# Fitting a nanobody to a Plasmodium dynein light chain

An aspartate stands on a helix of a putative Plasmodium dynein light chain, offering its negative charge and hydrogen-bonding oxygens to an approaching binder. That protein is our target, and the binder is a nanobody.

Target sequence: MNADNFSLNLKKHMQSLLIRRSDIPYYNQNNIVDIITGVLDKYTDANTNDINVENAIKNIKEILDKTFGTGWICLIGESFSFNISAKENSFLFCFYQGYLAIVVYKC

Starting nanobody: QVQLQESGGGLVQPGGSLRLSCAASGFTISSYALRWYRQAPGEEREFVAFISSYGGITNYADSVKGRFTISRDNGKNTLYLQMNSLKPEDTAVYFCVAKDRGGNESWGQGTQVTVSS

The two are predicted to dock like this:
Amino acid sequence: MNADNFSLNLKKHMQSLLIRRSDIPYYNQNNIVDIITGVLDKYTDANTNDINVENAIKNIKEILDKTFGTGWICLIGESFSFNISAKENSFLFCFYQGYLAIVVYKC
Amino acid sequence: QVQLQESGGGLVQPGGSLRLSCAASGFTISSYALRWYRQAPGEEREFVAFISSYGGITNYADSVKGRFTISRDNGKNTLYLQMNSLKPEDTAVYFCVAKDRGGNESWGQGTQVTVSS
């Protein structure tokens, strides 16, 4: 593997949505990842890459509540710690674009 | 190689309707979340609509909500955008986009939509 292929592969990996921890069943996990990604894309400025995180959080929760029942919580930030007791099969922790942390869960 | 081809653009009067199609080749769309973006002359690309890979979950830009409908037909390997109540402000080149979870994007060439009396 040459240096160009390694660097390009690393950039792709850092730009993807990366699941760090999840107890959500596979089929629901895919839909929740699609929701998170789709909403963050909607609220990302194409020119500056700035993300309107406050509106993204509201929209993610809105769609999750409508799709999977009420009680969803969404956290987004660049630096935070958490210790969460979530309902079984409702917890997902991921990164968007390699830096933005997202936690969704149901309580 | 992944390829997306838009069609269905054209000239339409305000208040009119158009249906855009995006035919995919070199991959199947069934496992992809799909999107429409648009770009007016001299402006940045703007998010229009999103549809999930499963379950038909959709989201729209506020400017098109209630007027545009995104849909997919996995059997025909095609993404659609139904555009109703068109306004001059909707004039743009429209692009379909497939985005995988590894960060790979495929963009179509675009189709021109012009809303003018």
């Amino acid at each position: 593997m040459n240096a160009d292929n390694f660097s390009l592969n690393l950039k792709k990996h850092m730009q993807s949505l990366l699941i760090r921890r999840s107890d959500i069943p596979y089929y629901n996990q895919n839909n929740i990842v699609d929701i998170i990604t789709g909403v963050l894309d909607k609220y990302t400025d194409a020119n500056t890459n700035d993300i309107n995180v406050e509106n993204a959080i509201k929209n993610i929760k809105e769609i999750l509540d409508k799709t999977f029942g009420t009680g969803w919580i969404c956290l987004i930030g660049e630096s935070f710690s958490f210790n969460i007791s979530a309902k079984e099969n409702s917890f997902l922790f991921c990164f968007y674009q390699g830096y933005l942390a997202i936690v969704v869960y149901k309580c | 190689q992944v390829q997306l081809q838009e069609s269905g653009g054209g000239l339409v009067q305000p208040g009119g309707s158009l249906r855009l199609s995006c035919a995919a080749s070199g991959f199947t769309i069934s496992s992809y979340a799909l999107r429409w973006y648009r770009q007016a002359p001299g402006e940045e690309r703007e998010f229009v609509a999103f549809i999930s890979s499963y379950g038909g979950i959709t989201n729209y830009a506020d400017s098109v909500k209630g007027r545009f409908t995104i849909s997919r037909d996995n059997g025909k390997n095609t993404l659609y955008l139904q555009m109703n109540s068109l306004k001059p402000e909707d004039t743009a080149v429209y692009f379909c986009v497939a985005k995988d979870r590894g960060g790979n994007e495929s963009w179509g060439q675009g189709t021109q939509v012009t809303v003018s009396s």

The aspartate is target D34, with residues numbered sequentially along each chain rather than by an antibody scheme. All structures and binding effects here come from computation, not experiment. Each design mutates the best design so far and is compared with it.

## 1. S53->V

Binder S53, in CDR2, hydrogen-bonds to target D34 through both backbone and side chain. Is predicted binding worse or better with S53->V?

Far worse. No reliable pose emerges. Valine lacks the hydroxyl and adds a branch, so either lost bonding or crowding could be responsible.

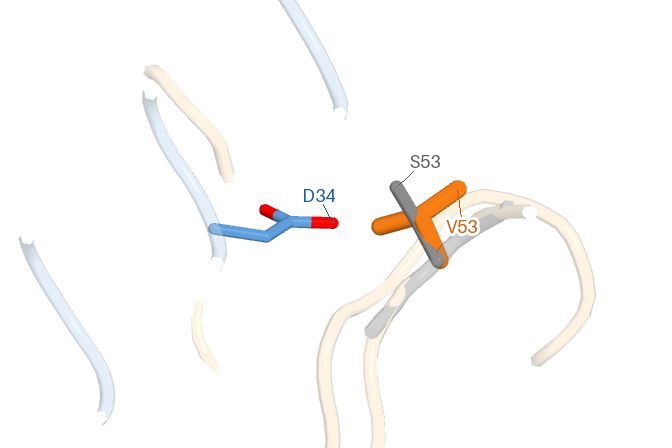
S53->V beside target D34, with the old side chain gray, the new one orange and target residues blue. The close-ups each come from a single predicted structure, whose polar contacts are dashed; the discussion ignores those that don't recur across predictions.

## 2. S53->A

The same serine, with its bonds to target D34, now becomes alanine. After S53->A, is the binder expected to attach better than before?

Yes, it is, and this becomes the best design so far. The backbone bond to D34 survives. The hydroxyl is evidently dispensable, which suggests that valine's problem is bulk.

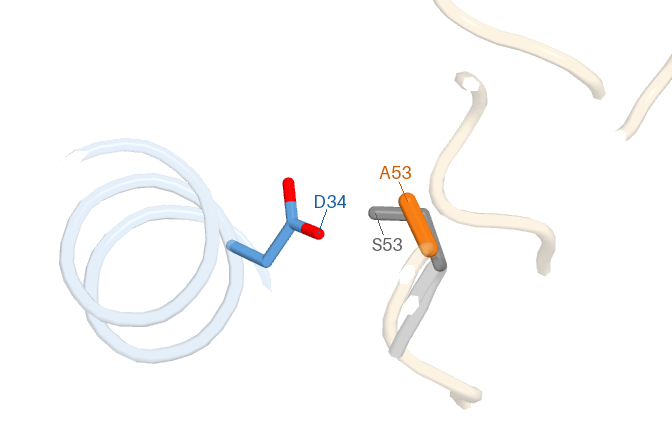
S53->A beside target D34.

## 3. G103->S

Binder G103, in CDR3, grazes target K12 and S16. Would ordering G103->S give you a better predicted binder?

No, an equivalent one, so glycine stays. Serine rests against K12, apparently adding too little to matter.

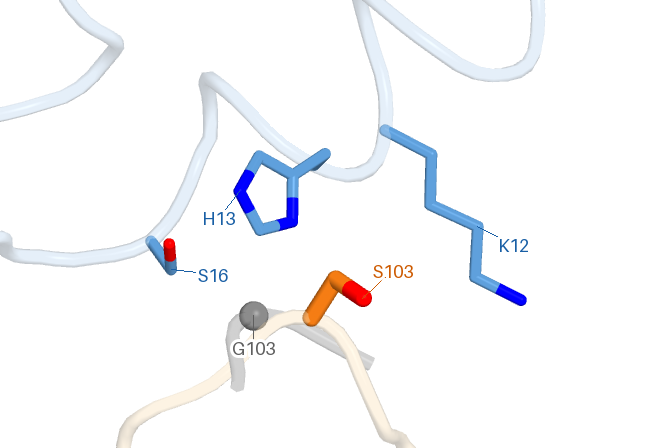
G103->S with target K12, H13 and S16.

## 4. G55->I

Binder G55, in CDR2, only brushes target Y27 and N31. Is modelled binding worse or better with G55->I?

Neither; it is about the same, and the mutation is set aside. I55 packs against target N31 and binder R101 against target N30, but binder I57 leaves N31 and binder R35 loses its hydrogen bond to target T37. Gains and losses may cancel.

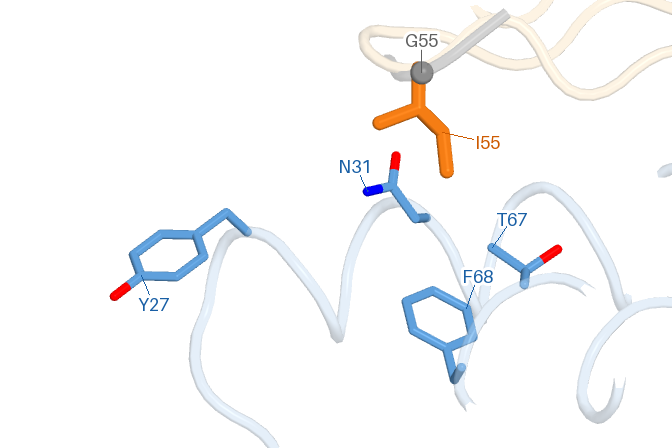
G55->I with target Y27, N31, T67 and F68.

## 5. I57->S + G102->R

Binder I57, in CDR2, lies against target N31, I35 and T67, while G102, in CDR3, skims target K12, H13 and S16. After I57->S + G102->R, is the binder predicted to attach better?

No, far less well, with no convincing placement. Serine gives up hydrophobic packing, and arginine brings bulk and positive charge near target K12. Either could be the cause.

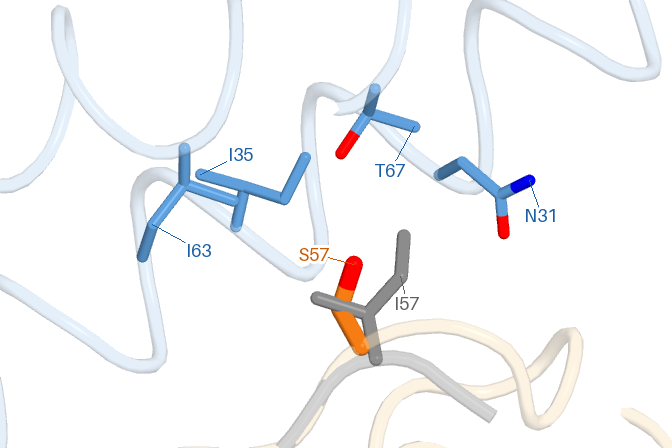
I57->S laid onto the earlier pose, with target N31, I35, I63 and T67.

## 6. Y54->S

Binder Y54, in CDR2, leans on target Y27 and N30. Would Y54->S give you a better predicted binder?

No, a far worse one, whose position on the target is uncertain. This lone mutation suggests that the ring's packing helps seat the loop in this design.

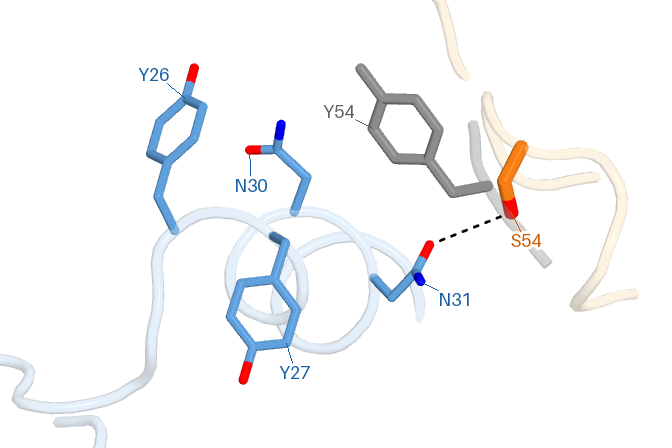
Y54->S with target Y26, Y27, N30 and N31.

## 7. Y54->D + K99->R

Binder Y54 packs against target Y27 and N30, and K99, in CDR3, forms a salt bridge with target D41. Is computed binding worse or better with Y54->D + K99->R?

Far worse, and no clear pose remains. Arginine keeps the charge, but losing the tyrosine could explain the result by itself, so we learn little about position 99.

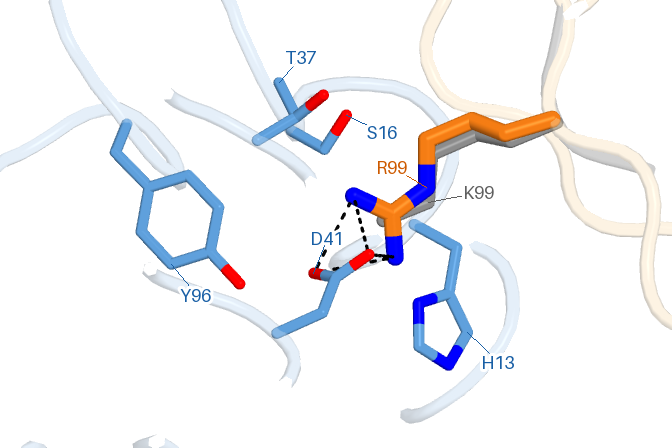
K99->R with target H13, S16, T37, D41 and Y96.

## 8. S52->K

Binder S52, in CDR2, sits against target D34. After S52->K, is the binder expected to attach better?

No, far less well; it finds no dependable pose. Lysine's charge complements aspartate, but its long chain probably cannot fit where serine does.

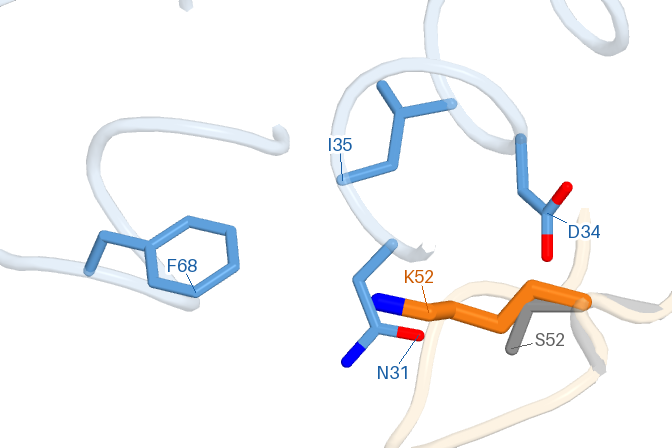
S52->K laid onto the earlier pose, with target N31, D34, I35 and F68.

## 9. A33->N + Y54->N

Binder A33, in CDR1, touches target D34, and Y54 touches target Y27 and N30. Would ordering A33->N + Y54->N get you a better predicted binder?

No, a far worse one that cannot be placed with confidence. Asparagine may crowd D34, though the missing ring is again a sufficient explanation.

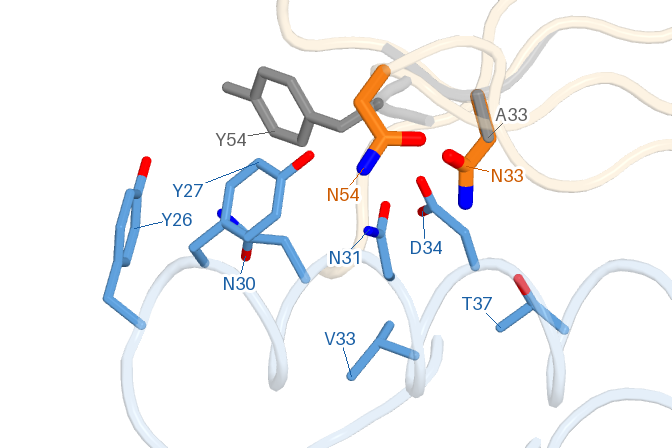
A33->N + Y54->N laid onto the earlier pose, with target Y27, N30 and D34.

## 10. Y54->G + E105->Q

Binder E105, in CDR3, has no lasting target contact, unlike Y54 at target Y27 and N30. Is predicted binding worse or better with Y54->G + E105->Q?

Far worse, without a settled pose. Glycine removes the side chain and loosens the loop, making position 54 the likelier cause.

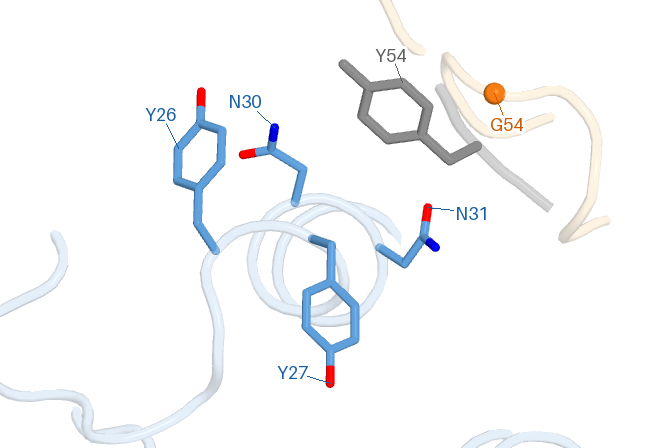
Y54->G with target Y26, Y27, N30 and N31.

## 11. Y54->R + G55->F

Binder Y54 packs on target Y27 and N30, and neighboring G55 grazes target Y27 and N31. After Y54->R + G55->F, is modelled attachment stronger?

No, it is far weaker, and the pose is unresolved. An aromatic ring one position along apparently cannot stand in for the tyrosine, although the mutations' effects cannot be separated.

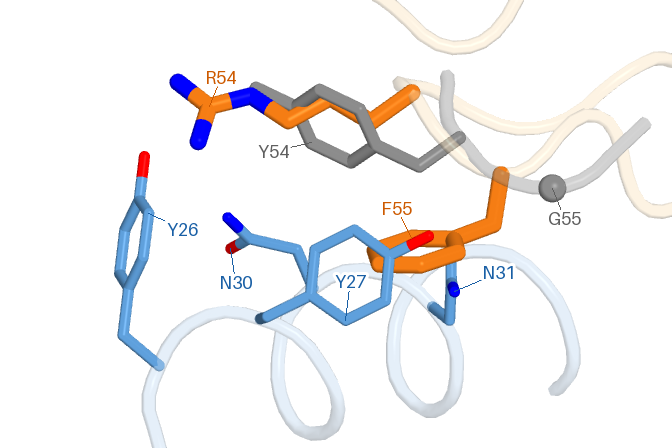
Y54->R + G55->F laid onto the earlier pose, with target Y27, N30 and N31.

## 12. Y54->Q + E105->V

Again binder Y54 meets target Y27 and N30, while E105 makes no steady contact. Would Y54->Q + E105->V give you a better predicted binder?

No, a far worse one, lacking a trustworthy pose. This version of the loop seems to depend on tyrosine, though valine may contribute to the loss.

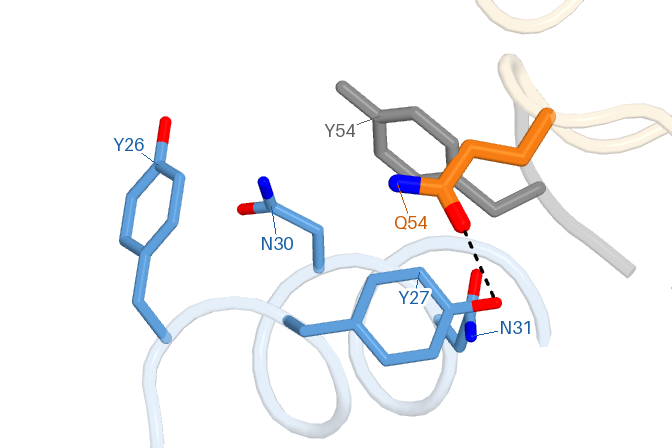
Y54->Q with target Y26, Y27, N30 and N31.

## 13. G55->I + N59->D

Binder G55 brushes target Y27 and N31. Binder N59, also in CDR2, hydrogen-bonds to the target's own N59 and touches its I63. Is computed binding worse or better with G55->I + N59->D?

Better, and both mutations carry forward. D59 keeps the hydrogen bond and adds a salt bridge to target K42. I55 packs against target N31, and binder F50 shifts from target D34 to V39. Since G55->I alone changes little, the new charge pair is the likely source, though N59->D is never tested alone.

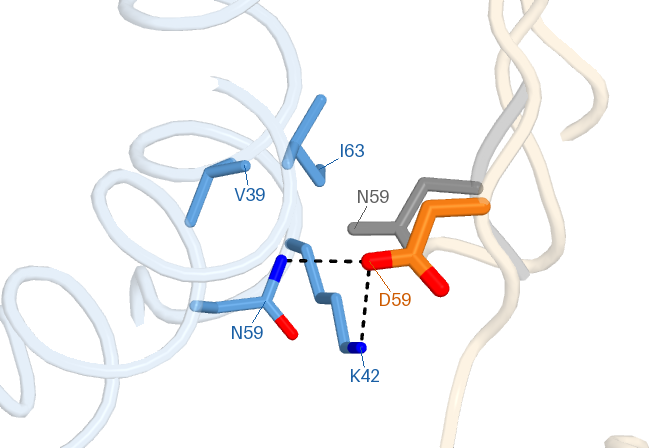
N59->D with target V39, K42, N59 and I63.

## 14. D59->Q + G103->D

Binder D59 pairs with target K42 and bonds to target N59, while G103 grazes target S16. After D59->Q + G103->D, is the binder predicted to attach better?

No, far less well. Q59 keeps the hydrogen bond and touches target V39 and K42, and D103 meets target Q15. Losing the salt bridge plausibly hurts, even though binder D62 now pairs with K42, but D103 may share the blame.

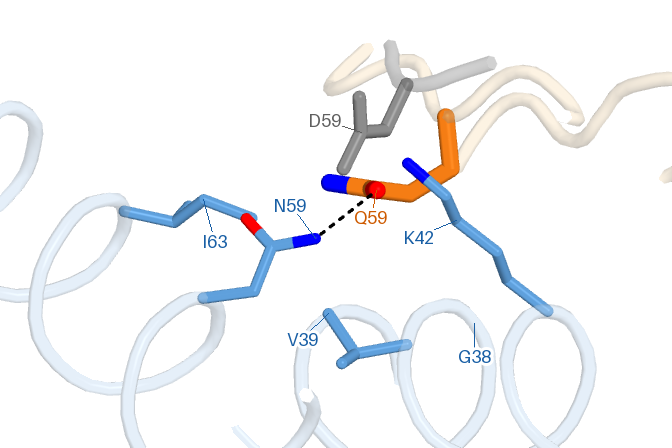
D59->Q with target V39, K42, N59 and I63.

## 15. I55->T + G103->L

Binder I55 rests on target N31, and G103 lightly touches target S16. Would ordering I55->T + G103->L give you a better predicted binder?

No, a far worse one. T55 still touches N31, and L103 packs against target H13. These contacts do not explain the drop, though leucine may be too bulky here.

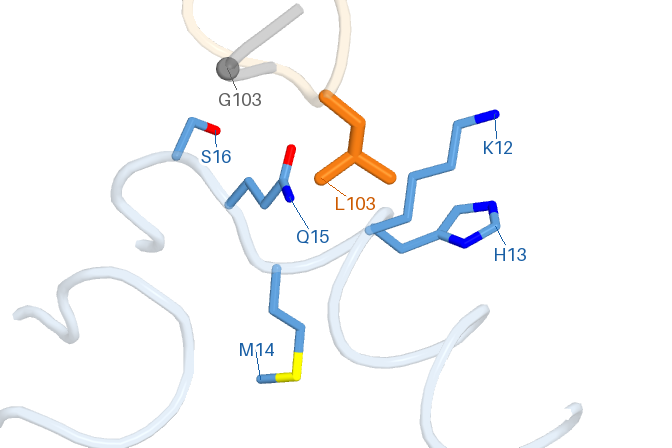
G103->L with target K12, H13, Q15 and S16.

## 16. Y54->Q + G103->S

In the best design so far, binder Y54 has no steady target contact, and G103 skims target S16. Is modelled binding worse or better with Y54->Q + G103->S?

Better, and both are kept. Q54 packs against target Y27, and S103 hydrogen-bonds to the backbone of target K12. Neither can be credited alone. Compare designs 3 and 12: with I55 and D59 present, the tyrosine seems to have become replaceable, so a mutation's value can depend on its surroundings.

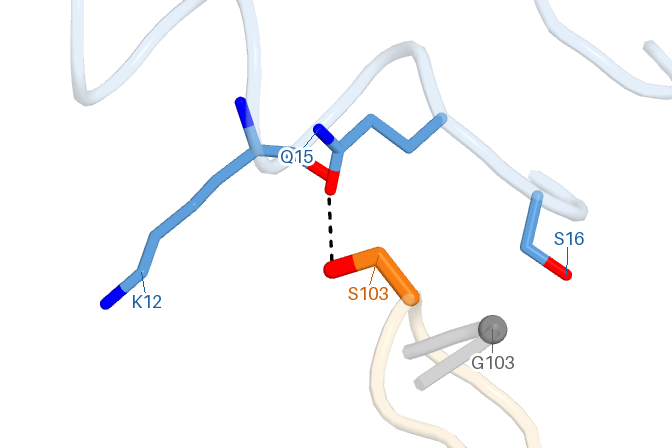
G103->S with target K12, Q15 and S16.

## 17. R35->S + R101->Y

Binder R35, in CDR1, forms a salt bridge with target D41. R101, in CDR3, forms one with target D34 and lies against target N30 and V33. After R35->S + R101->Y, is the binder expected to attach better?

No, less well. S35 makes no lasting contact, while Y101 packs against V33 and D34 and hydrogen-bonds to D34. Those neutral contacts probably cannot repay the lost charge pairs.

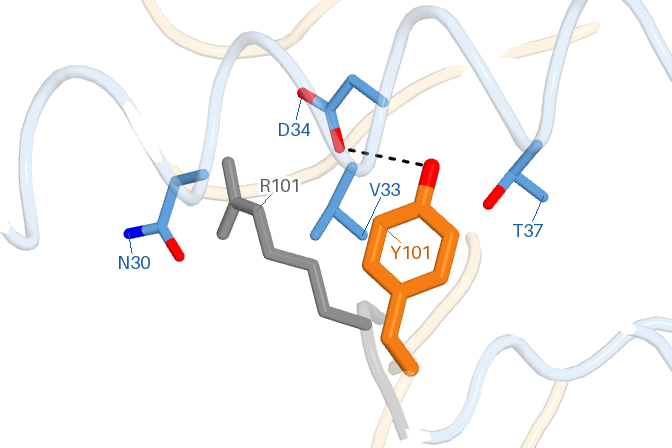
R101->Y with target N30, V33, D34 and T37.

## 18. A53->Y

Binder A53 holds target D34 through a backbone hydrogen bond. Would A53->Y give you a better predicted binder?

No, a far worse one. Y53 keeps that bond and packs against D34, but binder R101 loses its salt bridge there. As with valine, bulk seems unwelcome.

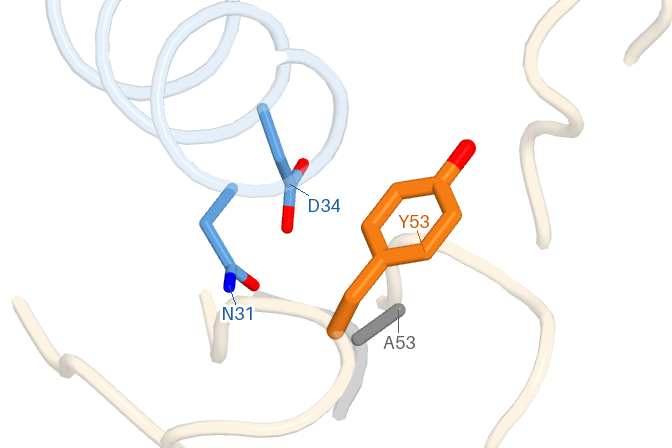
A53->Y with target N31 and D34.

## What the target wants

Design 16 is the best overall, predicted to bind far better than the start and with a confidently modelled interface. It carries S53->A + Y54->Q + G55->I + N59->D + G103->S.

Final nanobody: QVQLQESGGGLVQPGGSLRLSCAASGFTISSYALRWYRQAPGEEREFVAFISAQIGITDYADSVKGRFTISRDNGKNTLYLQMNSLKPEDTAVYFCVAKDRGSNESWGQGTQVTVSS

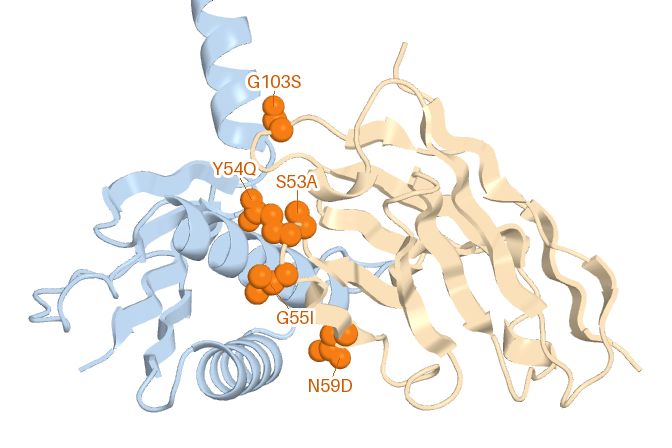
The final complex, target pale blue and binder pale orange, with side chains that differ from the start as orange spheres.

The predictions favor complementary charges along the target's helix: binder R101 for target D34, binder R35 and K99 for target D41, and binder D59 for target K42. Close to D34 they favor small residues, serine at binder position 52 and alanine at 53, where the backbone supplies the hydrogen bond.

Around that core, binder F50 covers target G38 and V39, I57 meets target I35, and Q54 and I55 rest on target Y27. At binder position 103, a small polar serine can reach the backbone of target K12.

The predictions argue against bulk at binder positions 52 and 53, against giving up salt bridges, and, less certainly, against leucine or aspartate at 103. They also favor keeping tyrosine at 54 unless the surrounding changes of the final design accompany its replacement.